The target was a phage tail assembly chaperone protein from Sphingomonadales. Its site lay near the C-terminus, where a helical surface ran into a stretch of loop.

Target sequence: MDHETSPILWSPGTRGFYLRGISAAIPEDARPLERDIHASLLHQQTQGATIEPCSRTGRPRARHERLSIADRRAALAAAVKNEARRRIDAVSPAWRQINDLRAPSMAATERFAAIDAIRAASAAIEKLLAGMAAANLDTFPIAEHPLWPKFQDSVA

The starting design was a 68-residue minibinder: SKIEEYKKLSKRPKKLVKLLVDVFKEFGIKLNEEEMEKVVKSTFKMEGGFSEKEIKEYFEIFLELLKQ

Predicted starting complex, target first:
């Protein structure tokens, strides 16, 4: 097939690409690599990926740097805070909060209670996030988290 | 009792039940039982490795500990 006749070779041992007929010393573990796969790997390398052998097959693959577990938790915690801010702003933007403080009313009281509930939920979600196993952080819900309050209509 | 059942839980579910109880108490979370069950189920499902039957048992333990 094309990869068996390709002049491009990959050595898992040296982690290098070689050209049959051009490279002076080709490692004995070098095997043909398809031209399109080689081009794709080089493109990904220009974007910061590291080319490494697959542990099962020895074939080359691009590895992109991932955030540390601590960085992932911090990013999710920031996302929770941003969601809380969005929900608070939807309930009562800053100008309305100021007006509500100057002119108390039942509506103002209800808006402040909603804000307090959102802040409590946000803090609770962050504490859960800090205590959960790292393996599932990529699926951690933000806007869909069941702790966010749901404000009911005035009619049950 | 549910408190004795809690004491006998293995390390993984015990830690998660305690975390949930602490979160609800610390932040004064006021949810009805259906809403609380959604939170507990979501948390255990995300952690993984627990059957629906186990999660229901852990929710009952959570409810009892929350009353303490």
């Amino acid at each position: 097939m094309d990869h068996e006749t390709s002049p491009i070779l990959w050595s898992p041992g040296t982690r290098g690409f070689y050209l049959r007929g051009i490279s002076a010393a080709i490692p004995e573990d070098a095997r043909p690599l398809e031209r399109d796969i080689h081009a794709s790997l080089l493109h990904q390398q220009t974007q910061g990926a590291t080319i490494e052998p697959c542990s099962r097959t020895g074939r080359p693959r691009a590895r992109h740097e991932r955030l540390s577990i601590a960085d992932r938790r911090a990013a999710l915690a920031a996302a929770v805070k941003n969601e809380a801010r969005r929900r608070i702003d939807a309930v009562s933007p800053a100008w309305r909060q100021i007006n509500d403080l100057r002119a108390p009313s039942m509506a103002a009281t209800e808006r402040f209670a909603a804000i307090d509930a959102i802040r409590a939920a946000s803090a609770a979600i962050e504490k859960l996030l800090a205590g959960m196993a790292a393996a599932n952080l990529d699926t951690f819900p933000i806007a869909e988290h069941p702790l966010w309050p749901k404000f009911q209509d005035s009619v049950a | 009792s549910k408190i004795e059942e809690y004491k006998k839980l293995s390390k993984r579910p015990k830690k998660l039940v305690k975390l949930l109880v602490d979160v609800f108490k610390e932040f004064g979370i006021k949810l009805n039982e259906e809403e609380m069950e959604k939170v507990v189920k979501s948390t255990f499902k995300m952690e993984g490795g627990f059957s629906e039957k186990e999660i229901k048992e852990y929710f009952e333990i959570f409810l009892e500990l929350l009353k303490q």

The binder's helix 2 lay against target A123, A124, K127, L128 and G131, while its helix 3 met the region from target M132 to L147. All structures and changes in binding described here were computed, not measured. Each step tested a mutation in the reference, meaning the best design up to that point.

## Step 1: E54S

E54, in the binder's helix 4, had no lasting contact with the target. E54S was expected to raise affinity, and the variant became the reference.

The serine made no lasting contact either, and binder T43 lost its contact with target M132. The interface did not explain the gain, which may have come indirectly from a change in the binder's charge or conformation.

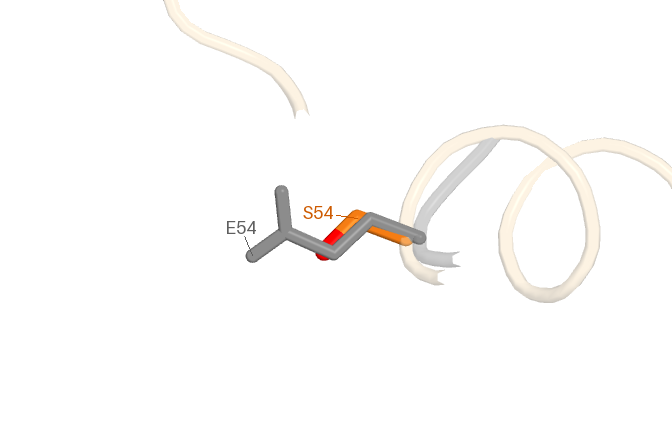
E54S, with no target residue near enough to draw; close-ups show the old side chain in gray, the new one in orange and target residues in blue. Dashes in these pictures mark polar contacts in a single prediction; the text goes by what most predictions agree on, which may be fewer bonds.

## Step 2: K15E

Binder K15, in helix 2, only grazed target G131. As a result of K15E, much of the predicted affinity was lost, and the mutation was dropped.

The variant could not be placed reliably on the target, so its contacts were unknown. So light a touch hardly accounted for the loss, though reversing the charge may have upset the electrostatics at the edge of the site.

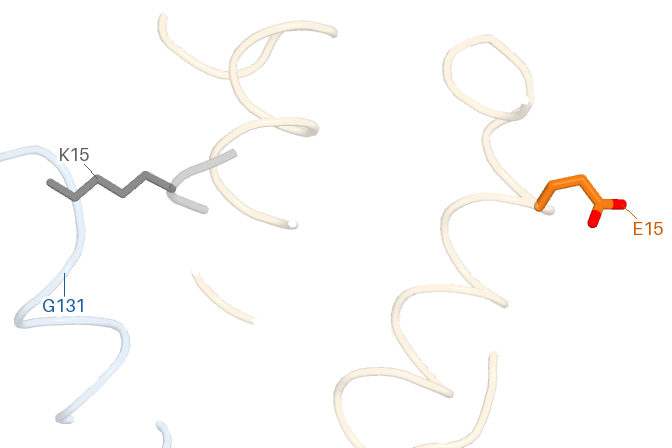
K15E overlaid on the reference pose, beside target G131.

## Step 3: E35Q

E35, in the binder's helix 3, did not touch the target consistently. Relative to the reference, E35Q made the predicted interaction far weaker, and it was not kept.

No trustworthy binding pose emerged, and there was no lost contact of E35 to blame. Glutamine has nearly the shape of glutamate, so the negative charge may have mattered, either within the binder or at longer range.

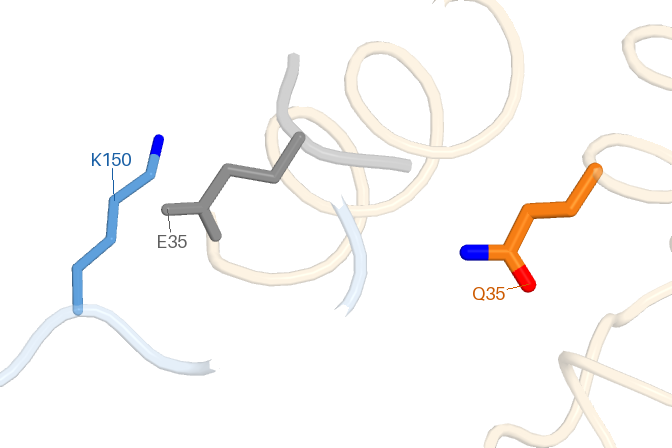
E35Q superimposed on the reference pose, with target K150.

## Step 4: V23F

Binder V23 sat in the middle of the helix 2 contact face, against target A124, K127 and L128. The binder carrying V23F showed a large loss of predicted affinity, so valine stayed.

Its position on the target was too uncertain to interpret. Most likely the valine already filled the available space, and a phenyl ring kept the two helices from closing together.

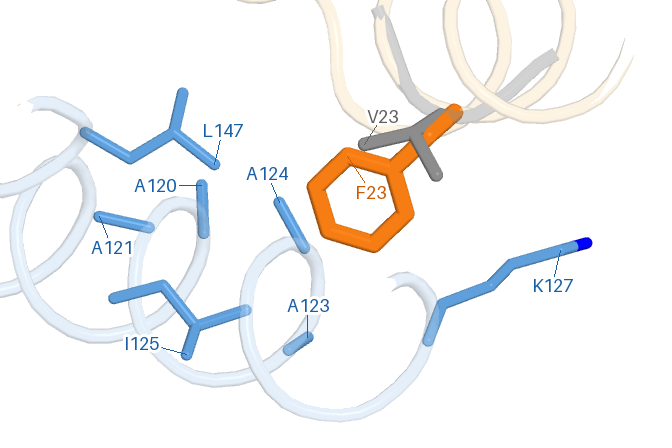
V23F laid onto the reference pose, among target residues including A124, I125, K127 and L147.

## Step 5: F27Y

One turn along helix 2, binder F27 rested on target A123, A124 and K127. The F27Y variant was predicted to engage the target about as strongly as the reference, which remained unchanged.

Tyrosine kept the same partners, and binder S42 picked up a contact with target P146. The ring apparently did the work, with the hydroxyl tolerated but adding little.

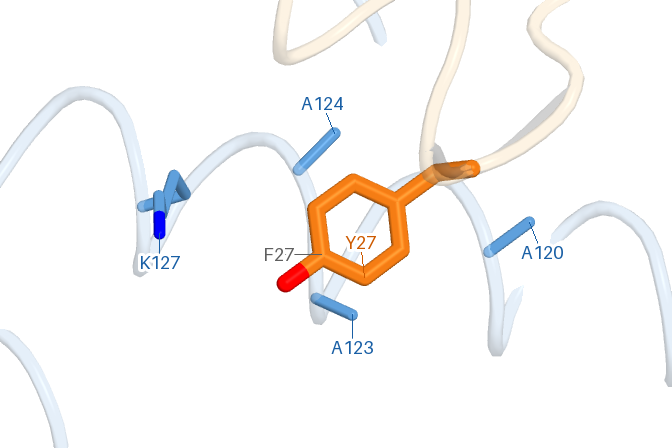
F27Y with target A120, A123, A124 and K127.

## Step 6: E47N

In the reference, binder E47 of helix 3 hydrogen-bonded to the backbone of target A133 and, through its own backbone, to target N136. E47N was expected to lower affinity and was set aside.

Asparagine preserved both interactions, so the contacts gave no explanation. Its shorter reach, missing charge or poorer helix propensity could each have contributed.

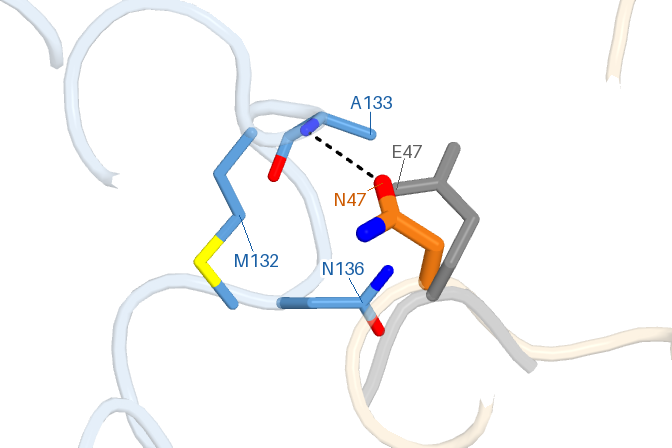
E47N near target M132, A133 and N136.

## Step 7: V39I

Binder V39, in helix 3, lay against P146 and L147 of the target loop. With V39I, predicted affinity was lost, and the reference kept its valine.

Isoleucine reached the same residues, and binder E26 gained packing against target K127. However, binder F24 lost target L147, binder I29 lost target A124, and the backbone of binder M46 lost its hydrogen bond to target N136. The extra carbon probably acted as a wedge, shifting the binder enough to loosen contacts elsewhere.

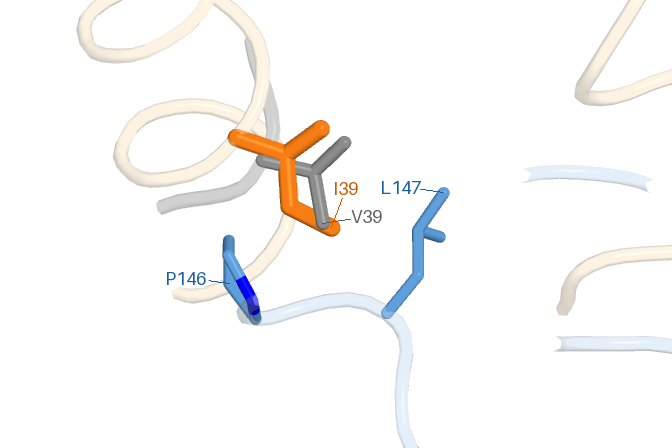
V39I against target P146 and L147.

## Step 8: L31K

L31, in the loop between binder helices 2 and 3, just brushed target L147. Relative to the reference, L31K made the modelled interaction stronger, and it was carried forward with E54S as the new reference.

The lysine leaned against target L147 and hydrogen-bonded to the backbone of target P146. Loops often leave backbone carbonyls exposed, and lysine probably suited this one by offering a greasy stem for the leucine and a donor at its tip.

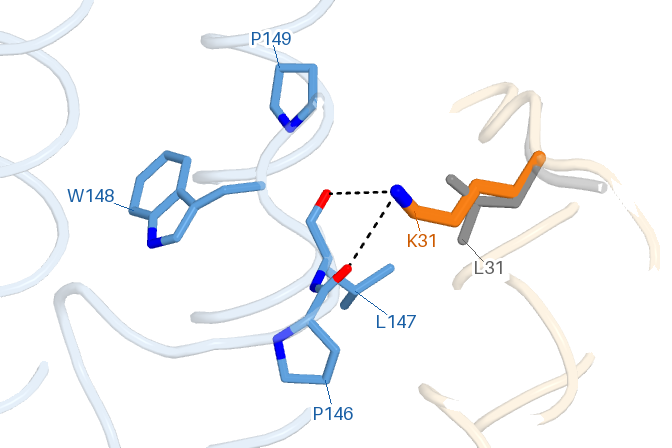
L31K alongside target P146, L147, W148 and P149.

## Step 9: E26W

Binder E26, in helix 2, formed a salt bridge with target K127. The binder carrying E26W showed a steep fall in predicted affinity and was discarded.

Tryptophan found no stable partner on the target. The likely cost was the salt bridge, given up for a bulky ring that buried nothing in return.

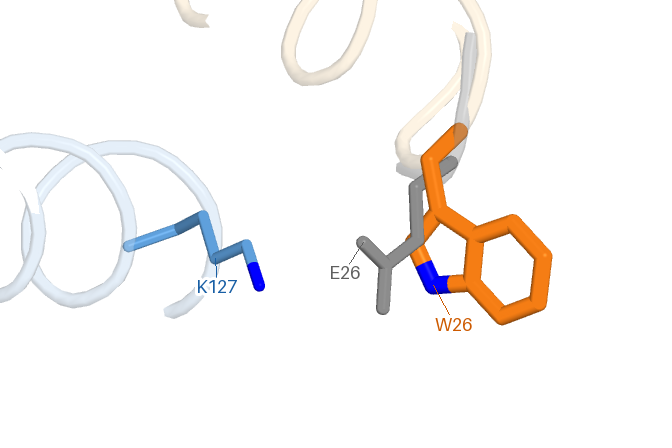
E26W next to target K127.

## Step 10: L20M

Binder L20, in helix 2, made a hydrophobic contact with target L128. The L20M variant was computed to bind about as strongly as the reference and was not adopted.

Methionine only skimmed L128. Loosening this contact seemed to cost little, perhaps because binder L19 and V23 also covered that leucine.

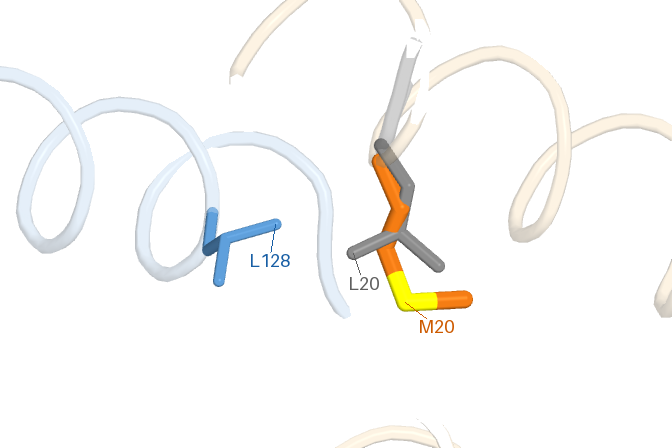
L20M and target L128.

## Step 11: F27Y

F27Y was tried again, now with K31 in the binder and with F27 still seated on target A123, A124 and K127. It was expected to leave affinity essentially intact, and phenylalanine was retained.

Tyrosine again made the same contacts. Agreement across both backgrounds suggested that either aromatic ring suited this patch.

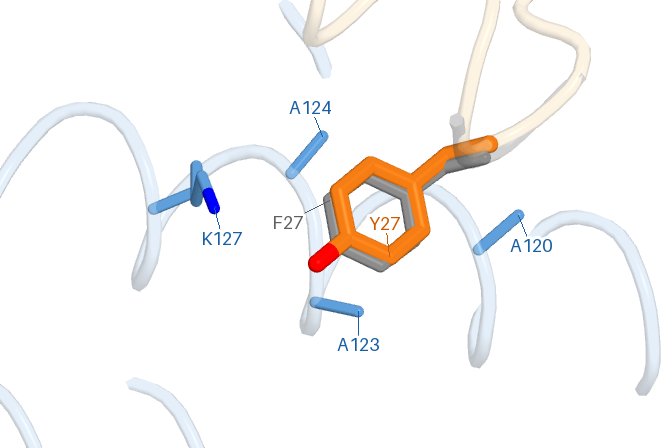
F27Y in the K31 background, with target A120, A123, A124 and K127.

## Step 12: K31R

Binder K31 touched target L147 and donated a hydrogen bond to the backbone of target P146. With K31R, predicted affinity was neither appreciably gained nor lost, so lysine stayed.

Arginine bonded to the backbone of L147 instead, while both it and binder I29 lost their packing against that residue. The position seemed to favor a long, positively charged donor that could reach the target's backbone, whichever carbonyl it found.

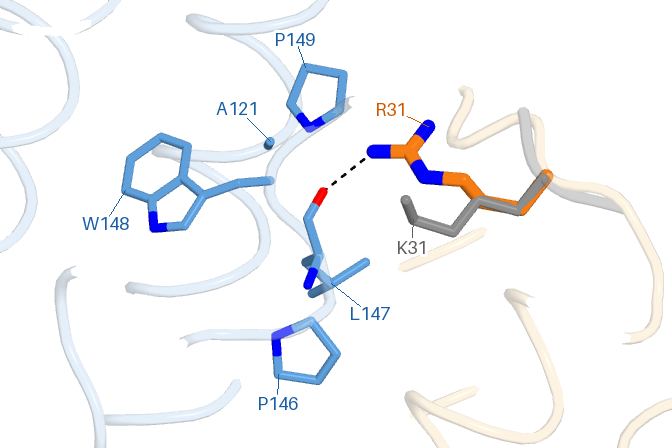
K31R with target residues including P146, L147 and W148.

## Step 13: F27L

This step put leucine in place of the binder's F27 ring, which spanned target A123, A124 and K127. Relative to the reference, F27L made the predicted interaction weaker, and it was rejected.

Leucine still covered the alanines but no longer reached K127. Hydrophobicity alone was apparently insufficient, since phenylalanine and tyrosine could both also lie against the lysine's long side chain.

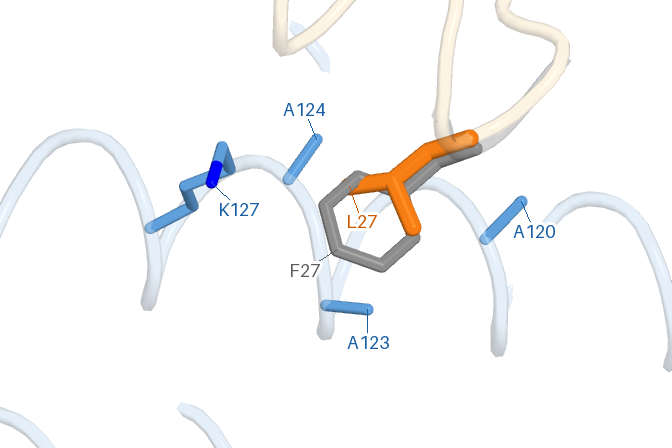
F27L facing target A120, A123, A124 and K127.

## Step 14: F27G

F27G removed altogether the binder side chain that covered target A123, A124 and K127. The variant showed a loss of predicted affinity, and the reference stood.

Glycine had only a glancing contact with target A120, although binder K31 gained a hydrogen bond to the backbone of target W148. That bond evidently did not make up for uncovering the patch, and glycine may also have weakened the end of helix 2.

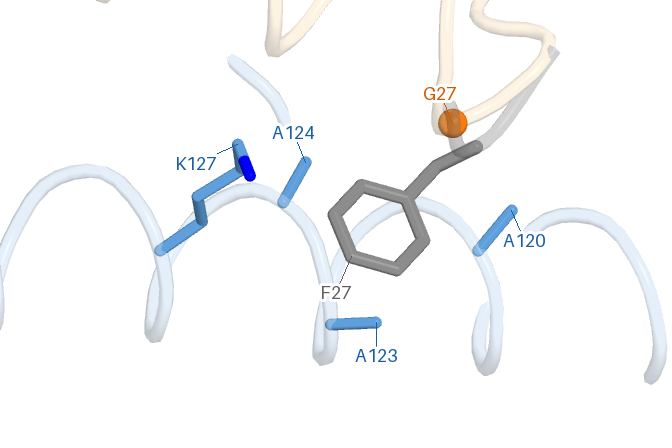
F27G opposite target A120, A123, A124 and K127.

## Step 15: V39P

Binder V39 still rested against target P146 and L147 when it was changed to proline. The V39P variant was predicted to engage the target far less strongly than the reference and was abandoned.

Proline kept those contacts, but binder I29 and K31 both came away from L147, and K31 lost its hydrogen bond to P146. Lacking an amide hydrogen, proline probably distorted helix 3 and displaced the preceding loop. As with isoleucine, the damage appeared at other positions.

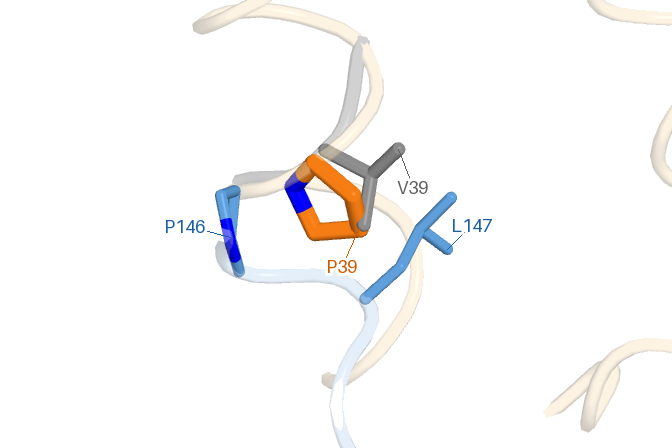
V39P beside target P146 and L147.

## Step 16: L20S

L20S replaced the binder leucine touching target L128 with a small polar residue. It was expected to leave affinity about where it was, and it was not carried forward.

Serine had no persistent contact with the target. Together with the methionine result, this suggested that position 20 contributed little to predicted binding, despite lying in the interface.

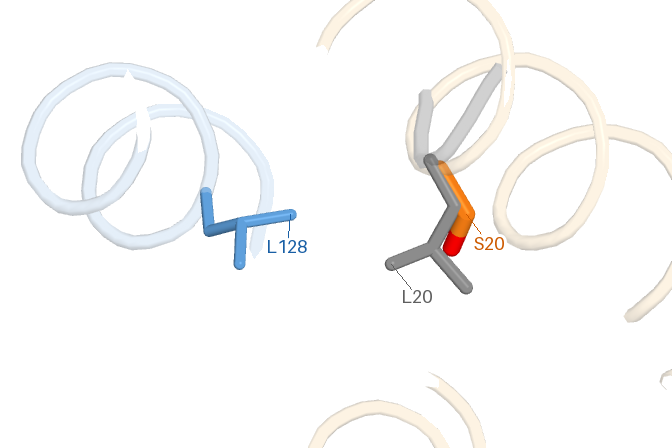
L20S near target L128.

## What the target wants

The best design carried E54S and L31K, and it was predicted to bind far better than the starting design, with a confidently modelled interface.

Final sequence: SKIEEYKKLSKRPKKLVKLLVDVFKEFGIKKNEEEMEKVVKSTFKMEGGFSEKSIKEYFEIFLELLKQ

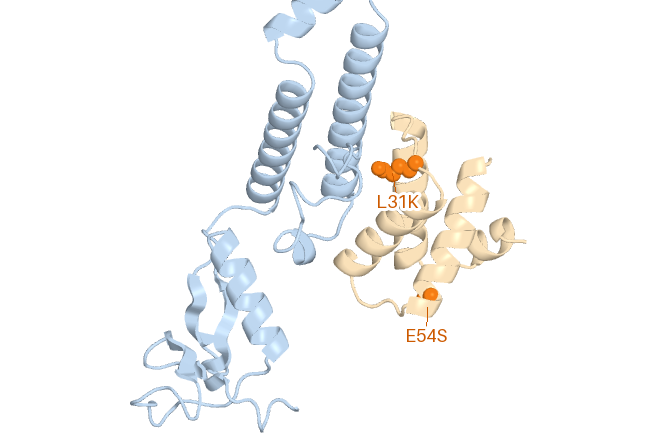
The final complex, with the target in pale blue, the binder in pale orange and the side chains that differ from the start as orange spheres.

Against the target helix, the predictions favored a compact hydrophobic residue at binder position 23, an aromatic ring at 27 to span target A123, A124 and K127, and glutamate at 26 to pair with K127. Binder position 20 tolerated methionine and even serine.

Against the target loop, they favored valine at binder position 39, fitted to target P146 and L147, and lysine or arginine at 31 to reach the backbone. Binder L19, F24, I29 and M46 supplied further hydrophobic contacts, and binder K38 sat near the like-charged target K150, but none of these was tested. The predictions also preferred S54 and the original K15, E35 and E47 in the binder, for reasons the contacts left open.

The changes they disfavored were extra bulk at binder positions 23 and 39, proline at 39, loss of the ring at 27, tryptophan in place of the salt bridge at 26, and reversal or removal of the charges at 15, 35 and 47.